Side-chain recognition between a minibinder and a PepSY-like protein

The target was a beta-lactamase-inhibitor-like PepSY-like domain-containing protein, with this sequence: MKRSVLFFLLLISFSGYSQTTINNYKYVLVPEKFSFLKEVNQYGLNTLTKALLEEKGFTVYFDNTQLPAEIATNKCRALNFELLQRKSMFTTNLTLLLKDCQGNVIFKGKEGKSREKEFETSYNEALREAFKSLNEVQYVYSEIPAPPAVATPVAVPATAAVNEPVSSTATAVPAAQVTGTLYAQPTANGYQLIDTAPKIVLTLLKTSVPDYFIAGNGAAQGIVLKKNENWFFEYYQNDKLVSEKLAIKF

The starting binder was a 66-residue chain of two helices joined by a loop: DIIEFLIIKHQKEQEELKKRFEELVNGGVVTKKEKQELYEEYEQESEKRRVEFVKKLNIAMKLLNQ

Here is the predicted structure of the unmutated complex.
């Protein structure tokens, strides 16, 4: 009880100091082709992306060019730009991500949309709309060296980064969603539970205790454990323990 | 003729919808879930257009029989 209160107070105290933000990065790397399109710089999107990031104040390179020595020797000094498309018959829907070298999301924008019928027009409009949420955030480069690969682990073991608004709900599967059978795919440190769609529903991390996993999905953090031959995801919501039965196939 | 116009217009609109569906499915990397969701949206809109077309035909045929 006293330890839980102290831990909670410590998290509040550190939220402003230990967080990595876009301000810790001068450089952004942009791919020359987005995976949801066929061609290099299709519709001019990759060059438009570079221009929009430069307008924000970043120094931007395409990832296929000769990089300055600072980045070439340590790619963890740059953010990686990623563009996600949610495909729809009636709208073009794009969301930008800025990720660190480990794939952690440092910034996720609001989805930008376009209803234009012409693909080139709709993609360019949707991209500009997607950048609006990034443009609303102040960017002032700070020369505080971001730890390259070893952030303080405390920031994320309890998923303290969950309080950061950069964390998006795009991977958030509601913890209350109890759907059919989940399939466990092995990872280096545990499993990913995938539904039949397929979509990753939960990420499991092994512990030293068999059948006991640290679990999360971006919206909820908790444990997955076996009780009475059944699997459960347990987490706290509003200071109350929630326990949900899962059907997992390993 | 109004009947012929309605038929040609409907055929053109359905062809445009089909072309958009094909461009999205074949435009780059597309997951199985994305294909299924696109197909469902396409079929729903296509069916909606067929229903509206039949209604327009019935109205036009009634007016011509007056």
């Amino acid at each position: 009880m006293k330890r839980s209160v102290l831990f909670f107070l410590l998290l509040i105290s550190f939220s402003g100091y230990s967080q990595t933000t876009i301000n810790n990065y001068k450089y952004v790397l942009v791919p020359e082709k987005f995976s949801f399109l066929k061609e290099v710089n299709q519709y001019g999107l990759n060059t438009l992306t570079k221009a929009l990031l430069e307008e924000k104040g970043f120094t931007v390179y395409f990832d296929n060019t000769q990089l300055p020595a600072e980045i070439a020797t340590n790619k963890c000094r740059a953010l990686n730009f990623e563009l996600l498309q949610r495909k729809s018959m009636f709208t073009t829907n794009l969301t930008l991500l800025l990720k660190d070298c480990q794939g952690n999301v440092i910034f996720k924008g609001k989805e930008g949309k376009s209803r234009e019928k012409e693909f080139e027009t709709s993609y360019n409009e949707a991209l500009r709309e997607a950048f609006k949420s990034l443009n609303e955030v102040q960017y002032v480069y700070s020369e505080i060296p971001a730890p390259p690969a070893v952030a303080t682990p405390v920031a994320v073991p309890a998923t303290a980064a969950v309080n950061e608004p950069v964390s998006s709900t795009a991977t958030a599967v509601p913890a209350a969603q109890v759907t059919g059978t989940l399939y466990a795919q092995p990872t280096a440190n545990g499993y990913q539970l995938i539904d039949t769609a397929p979509k990753i529903v939960l990420t499991l991390l092994k512990t030293s205790v068999p059948d006991y996993f640290i679990a999360g999905n971006g919206a909820a953090q908790g444990i997955v454990l076996k009780k009475n031959e059944n699997w459960f995801f347990e987490y706290y919501q509003n200071d109350k323990l929630v326990s949900e039965k899962l059907a997992i196939k390993f | 003729d109004i009947i012929e116009f309605l038929i040609i217009k409907h055929q053109k609109e359905q062809e445009e919808l089909k072309k958009r569906f094909e461009e999205l499915v074949n435009g780059g990397v597309v997951t199985k879930k994305e294909k299924q969701e696109l197909y469902e949206e396409y079929e729903q809109e296509s069916e909606k257009r067929r229903v509206e077309f039949v209604k327009k035909l019935n109205i036009a045929m009634k007016l011509l029989n007056q």

The starting site centred on a target loop running from K87 to F90. Binder residues from both helices gathered around the target's M89, while R20 and E41 of the binder hydrogen-bonded to its backbone. The first helix also leaned on the target's F119, and the binder's turn made backbone hydrogen bonds with the target's S35 and K38. All structures and binding outcomes here were computed, and none was tested by experiment. Each mutant was built from, and compared with, the best design so far, called the reference. Substitutions always refer to the binder.

The first mutant combined L38Y and E41H in the second helix. L38 had rested against target residues K87, S88 and M89, and E41 had hydrogen-bonded to S88 and the M89 backbone. The mutant was a poorer predicted binder. It could not be placed reliably on the target, so its contacts were unknown. Bulky rings may have crowded the loop or cost hydrogen bonds, but the two effects could not be separated.

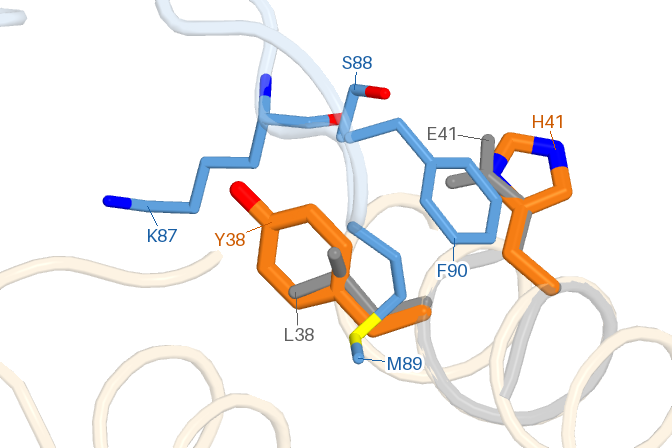
L38Y and E41H overlaid on the reference pose near target residues K87, S88, M89 and F90, with old side chains gray, new ones orange and target residues blue. The close-ups each come from a single predicted structure, whose polar contacts are dashed; some don't hold up in repeat predictions, and the text doesn't count them.

L38W changed only the leucine lying along target residues K87 to M89. The modelled interaction got weaker. Tryptophan touched K87 and M89 but no longer S88, and the binder shifted, its V30 leaving the target's K87 while its I3 and E4 reached the target's I214 and S208. The indole was probably too large for the space that leucine had filled.

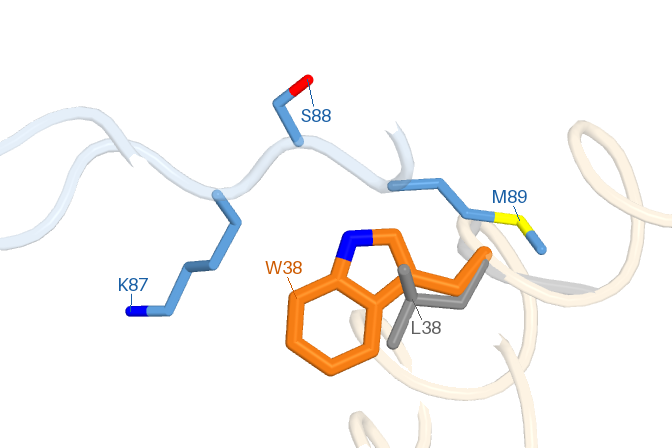
L38W beside target residues K87, S88 and M89, with the old binder overlaid on the new pose.

Y42I and M61F were made together in the second helix. Y42 had touched the target's M89, whereas M61 had no consistent partner. The pair was computed to be favorable, and this mutant became the reference. Isoleucine kept the M89 contact, and phenylalanine settled against target residues I214, Q221 and G222. As the binder shifted, its I3 met the target's I214 and its E4 hydrogen-bonded to the target's S208, although its L17 left M89. A flat ring can lie close over a glycine and may have anchored this second patch, but neither substitution was tested alone.

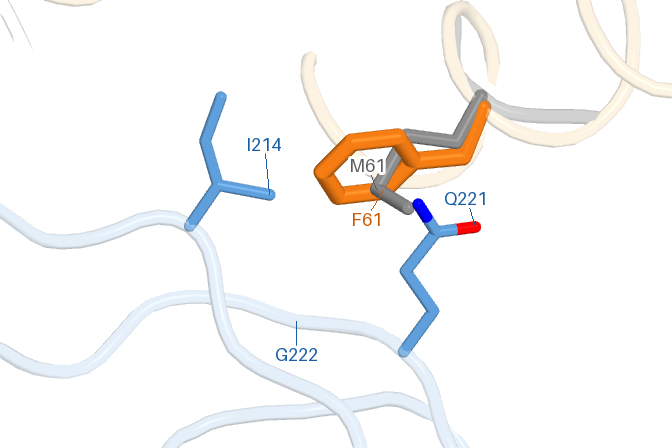
M61F beside target residues I214, Q221 and G222, with the old binder overlaid on the new pose.

L57N replaced a second-helix leucine that lay against I223 on a target strand. The result was a poorer predicted binder. Asparagine made no lasting contact, and the binder moved, separating its I7 and H10 from the target's I223 and Y212. A short polar amide was presumably unable to cover the hydrophobic surface as leucine had.

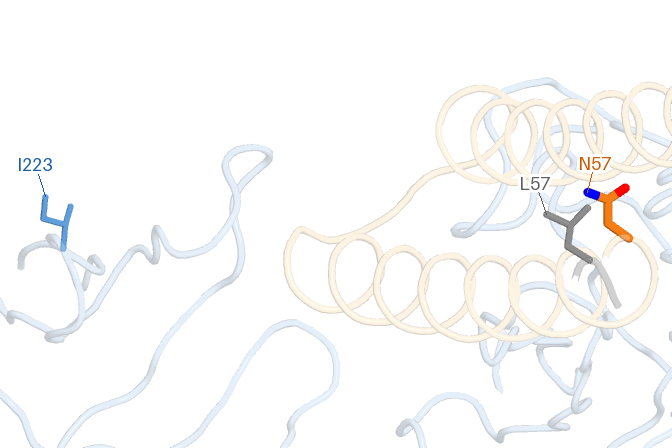
L57N and the target's I223.

In the first helix, E23L altered a glutamate that leaned on the target's F119. Predicted binding was essentially unchanged, and the substitution was not kept. Leucine touched the same ring, suggesting that the methylene groups of glutamate already supplied what this contact needed.

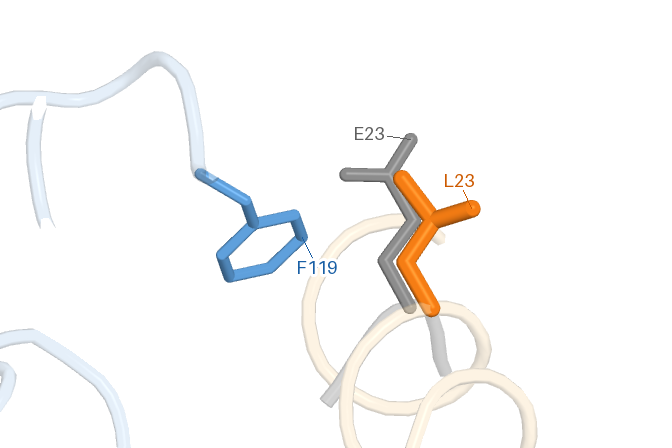
E23L and the target's F119.

E41I acted on the glutamate that lay against the target's S88 and M89 and hydrogen-bonded to the M89 backbone. The modelled interaction became much weaker, and no dependable binding arrangement emerged. An isoleucine side chain cannot accept a hydrogen bond, so a likely cause was the loss of a polar link that held the helix in register with the target loop.

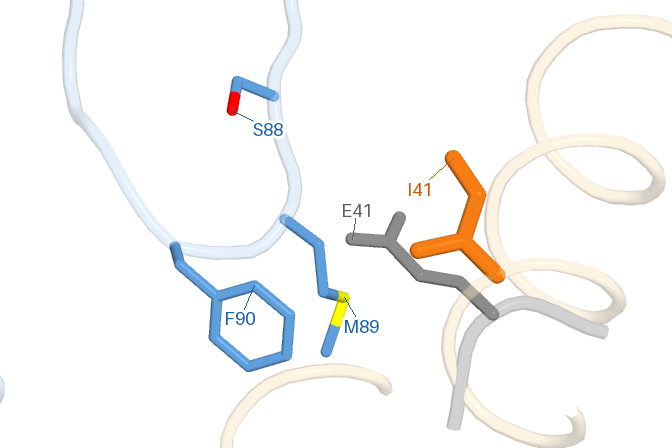
E41I near target residues S88, M89 and F90.

G28L put a side chain into the binder's loop, where glycine had only grazed target residues F36, L37 and K38. This mutant was a better predicted binder and took over as the reference. Leucine lay against the target's K87, probably exploiting the hydrocarbon stretch beneath the lysine's charge. Elsewhere the binder's I42 gained the target's F90, while its I7, R50 and K62 lost contacts with the target's I223, E234 and D239, respectively.

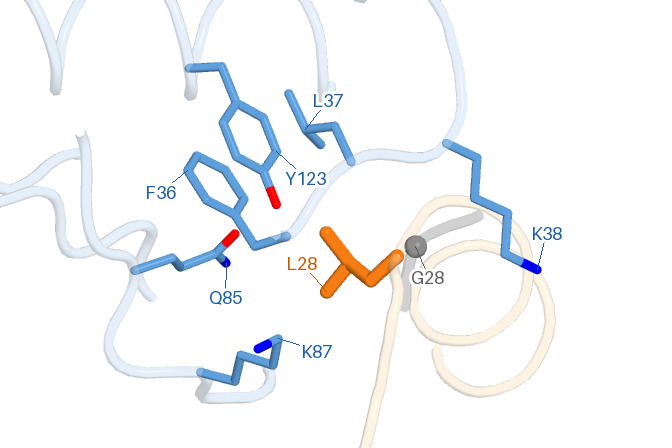
G28L among target residues F36, L37, K38, Q85, K87 and Y123.

Q11H exchanged a first-helix glutamine that scarcely reached the target's V209. The modelled interaction got stronger, and the substitution was carried into the reference. Histidine rested on V209, and the binder's I7 and R50 recovered their packing with the target's I223 and E234. The compact ring plausibly offered valine a firmer surface than the flexible glutamine had.

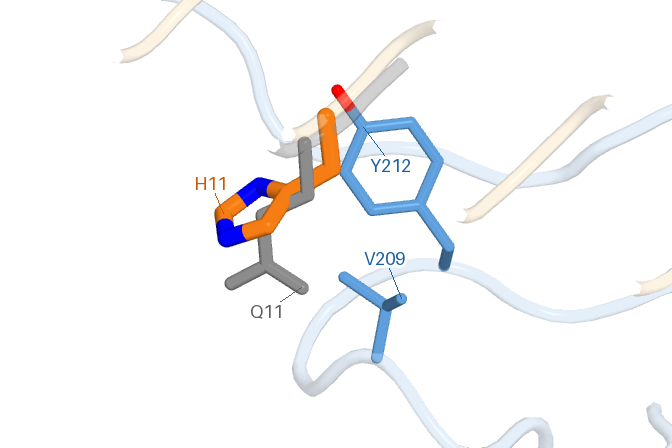
Q11H near target residues V209 and Y212.

R50M replaced a second-helix arginine in mixed surroundings: it touched the target's L225 and formed a salt bridge with E234, but also sat near the positive charge of K227. The change was computed to be unfavorable. Methionine retained only the L225 contact. Apparently the interaction with E234 was worth more than relief from the neighboring like charge.

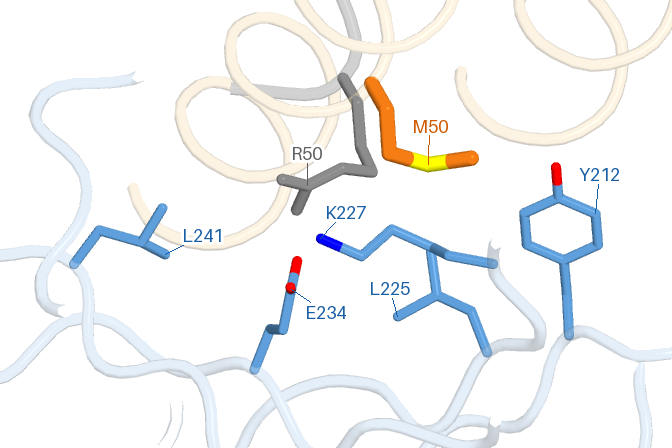
R50M among target residues Y212, L225, K227, E234 and L241.

At the end of the first helix, G27K altered a glycine whose backbone hydrogen-bonded to the target's Q42. Predicted binding weakened. Lysine preserved that bond and reached the target's F119, and the binder's loop gained contacts with the target's Y123 and L37. However, the binder's R20 and I42 both lost the target's F90, which may have outweighed the gains around the turn.

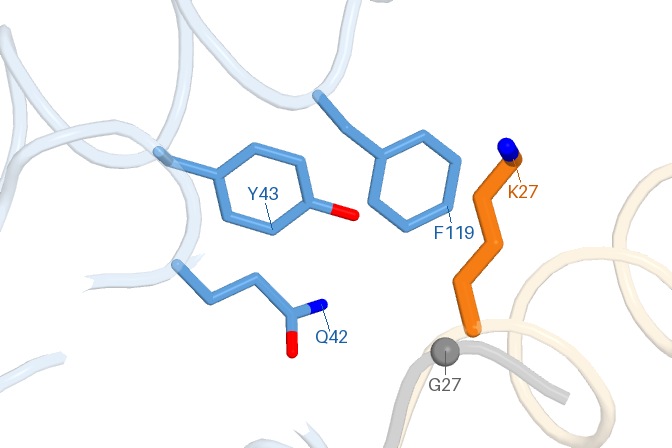
G27K near target residues Q42, Y43 and F119.

H11D was paired with E41S. The histidine had covered the target's V209, and the glutamate had held the S88 and M89 segment. This mutant was a far poorer predicted binder and had no trustworthy placement. Serine was probably too short to reach the M89 backbone, and aspartate would have brought charge to a hydrophobic contact, though the share of each remained unknown.

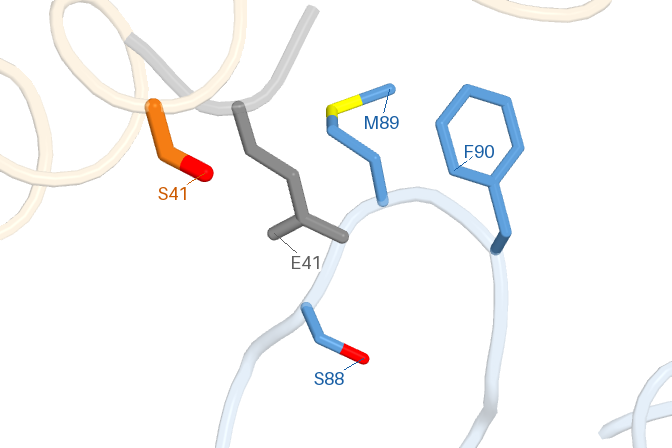
E41S overlaid on the reference pose near target residues S88, M89 and F90.

I7L and L38F changed one residue in each helix. I7 had nestled among target residues T207, V209, Y212 and I223, and L38 had lain along K87 to M89. Together they were computed to be strongly unfavorable. Phenylalanine kept the contacts of L38, but the new L7 found no stable partner, and the binder's V51 left the target's L241. A salt bridge appeared between the binder's E16 and the target's K117. The branching of isoleucine may have mattered at position 7, although the larger ring at 38 could also have contributed.

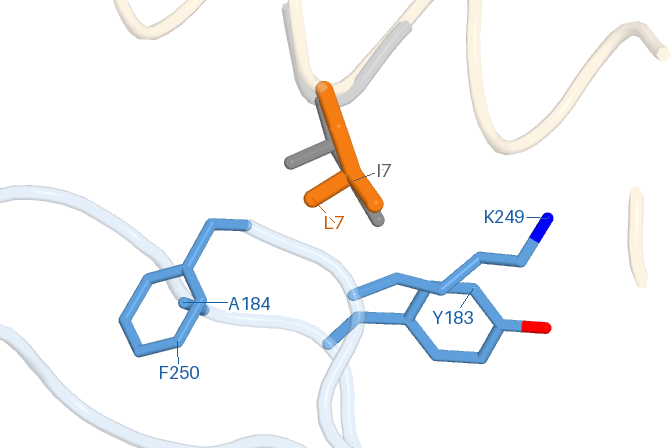
I7L with target residues Y183, A184, K249 and F250, the old binder overlaid on the new pose.

I7T and L28E introduced polar groups in place of that same isoleucine and of the loop leucine that touched the target's K87. The modelled interaction got weaker. Glutamate was well accommodated, forming a salt bridge with K87 and hydrogen bonds with the target's Q85 and Y123. Threonine, however, made no persistent contact, and the binder shifted, its I3 and E4 releasing the target's I214 and S208. Since threonine branches as isoleucine does, position 7 seemed to need hydrophobic bulk as well as shape, although the paired change left this uncertain.

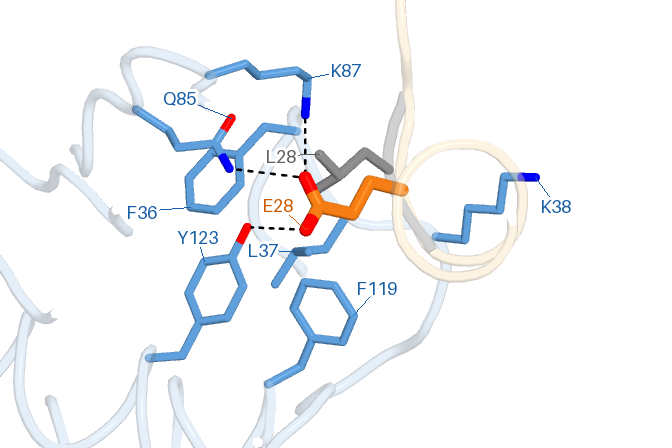
L28E among target residues F36, L37, K38, Q85, K87, F119 and Y123.

I3Q and L28F replaced residues that had touched the target's I214 and K87, respectively. The combination gave a poorer predicted binder. Glutamine stayed on I214, while phenylalanine moved to target residues L37, Y43, F119 and Y123. The binder's G27 lost its bond to the target's Q42, and its R20 and I42 lost F90. As with G27K, new contacts at the turn may have come at the expense of the central site, and the more polar residue at position 3 may have added to the cost.

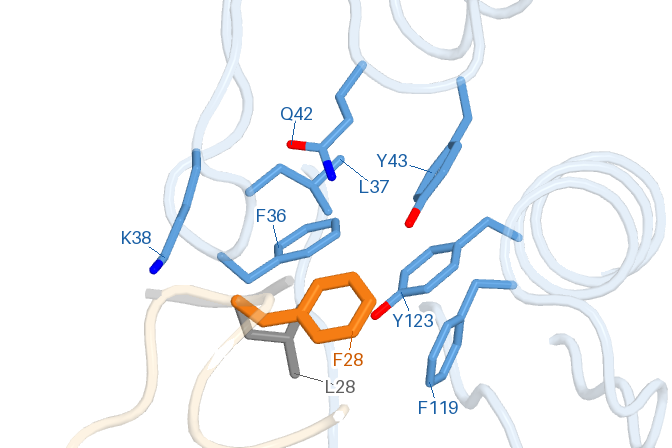
L28F among target residues F36, L37, K38, Q42, Y43, F119 and Y123.

I3L exchanged the isoleucine on the target's I214 for its isomer. The substitution was computed to be about neutral, and the reference stood. Leucine made the same contact, so the exact branching seemed unimportant at this end of the helix.

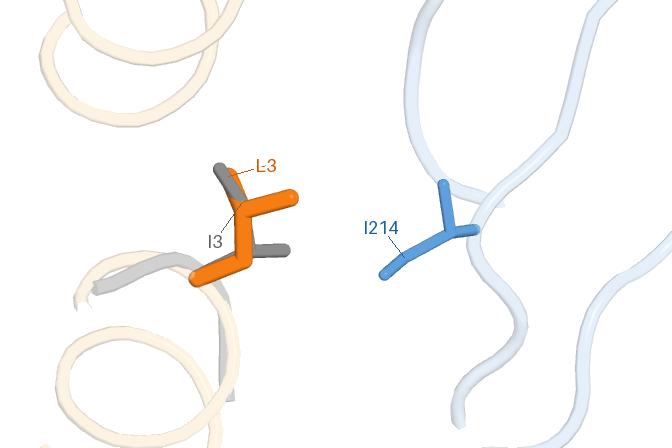
I3L and the target's I214.

N58D placed a charge on a second-helix residue that rested against the target's Y236. The modelled interaction stayed much the same, and asparagine was retained. Aspartate, similar in size and shape, still touched Y236. Added contacts from the binder's V51 and V54 to the target's Y236 and Y235 brought no evident benefit.

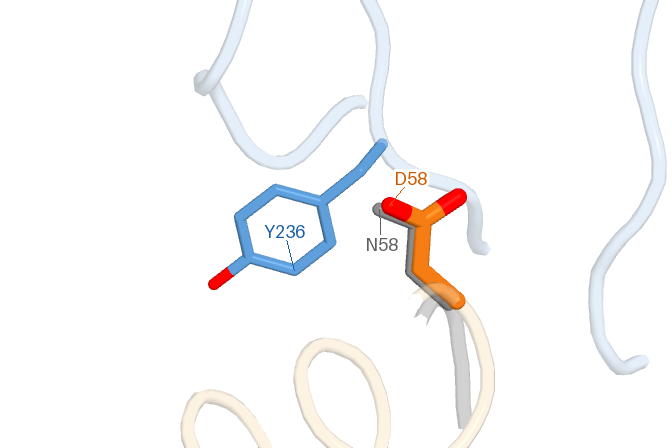
N58D and the target's Y236.

The best design carried Q11H, G28L, Y42I and M61F, and was a far better predicted binder than the start, with a confidently modelled interface. Its sequence was: DIIEFLIIKHHKEQEELKKRFEELVNGLVVTKKEKQELYEEIEQESEKRRVEFVKKLNIAFKLLNQ

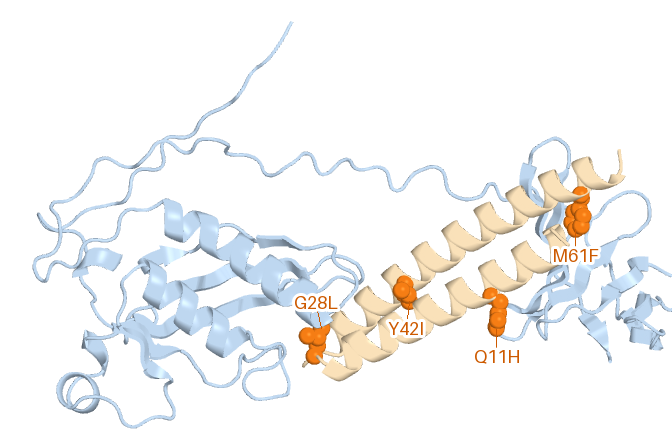
The whole final complex, with the target pale blue, the binder pale orange and the side chains that differ from the start as orange spheres.

The predictions favored a binder that held two regions of this target at once. At the target's K87 to F90 loop, they favored nonpolar side chains around M89, supplied by the binder's F21, L24, L38 and I42, with R20 and E41 bonding to the target backbone and L28 lying along the lysine. At the target's strands and adjoining loops, the preferred binder presented a hydrophobic face of I7, L57 and F61, a histidine at 11 against the target's V209, and an arginine at 50 paired with its E234. The evidence for positions 7, 42 and 61 came only from double mutants.

Binder positions 3, 23 and 58 tolerated the single substitutions tried. The predictions argued against replacing the glutamate at 41, putting aromatic rings at 38, making 57 small and polar, removing the charge at 50 and, less certainly, altering I7. They also disfavored mutants that gained contacts around the binder's turn while giving up those with the target's F90.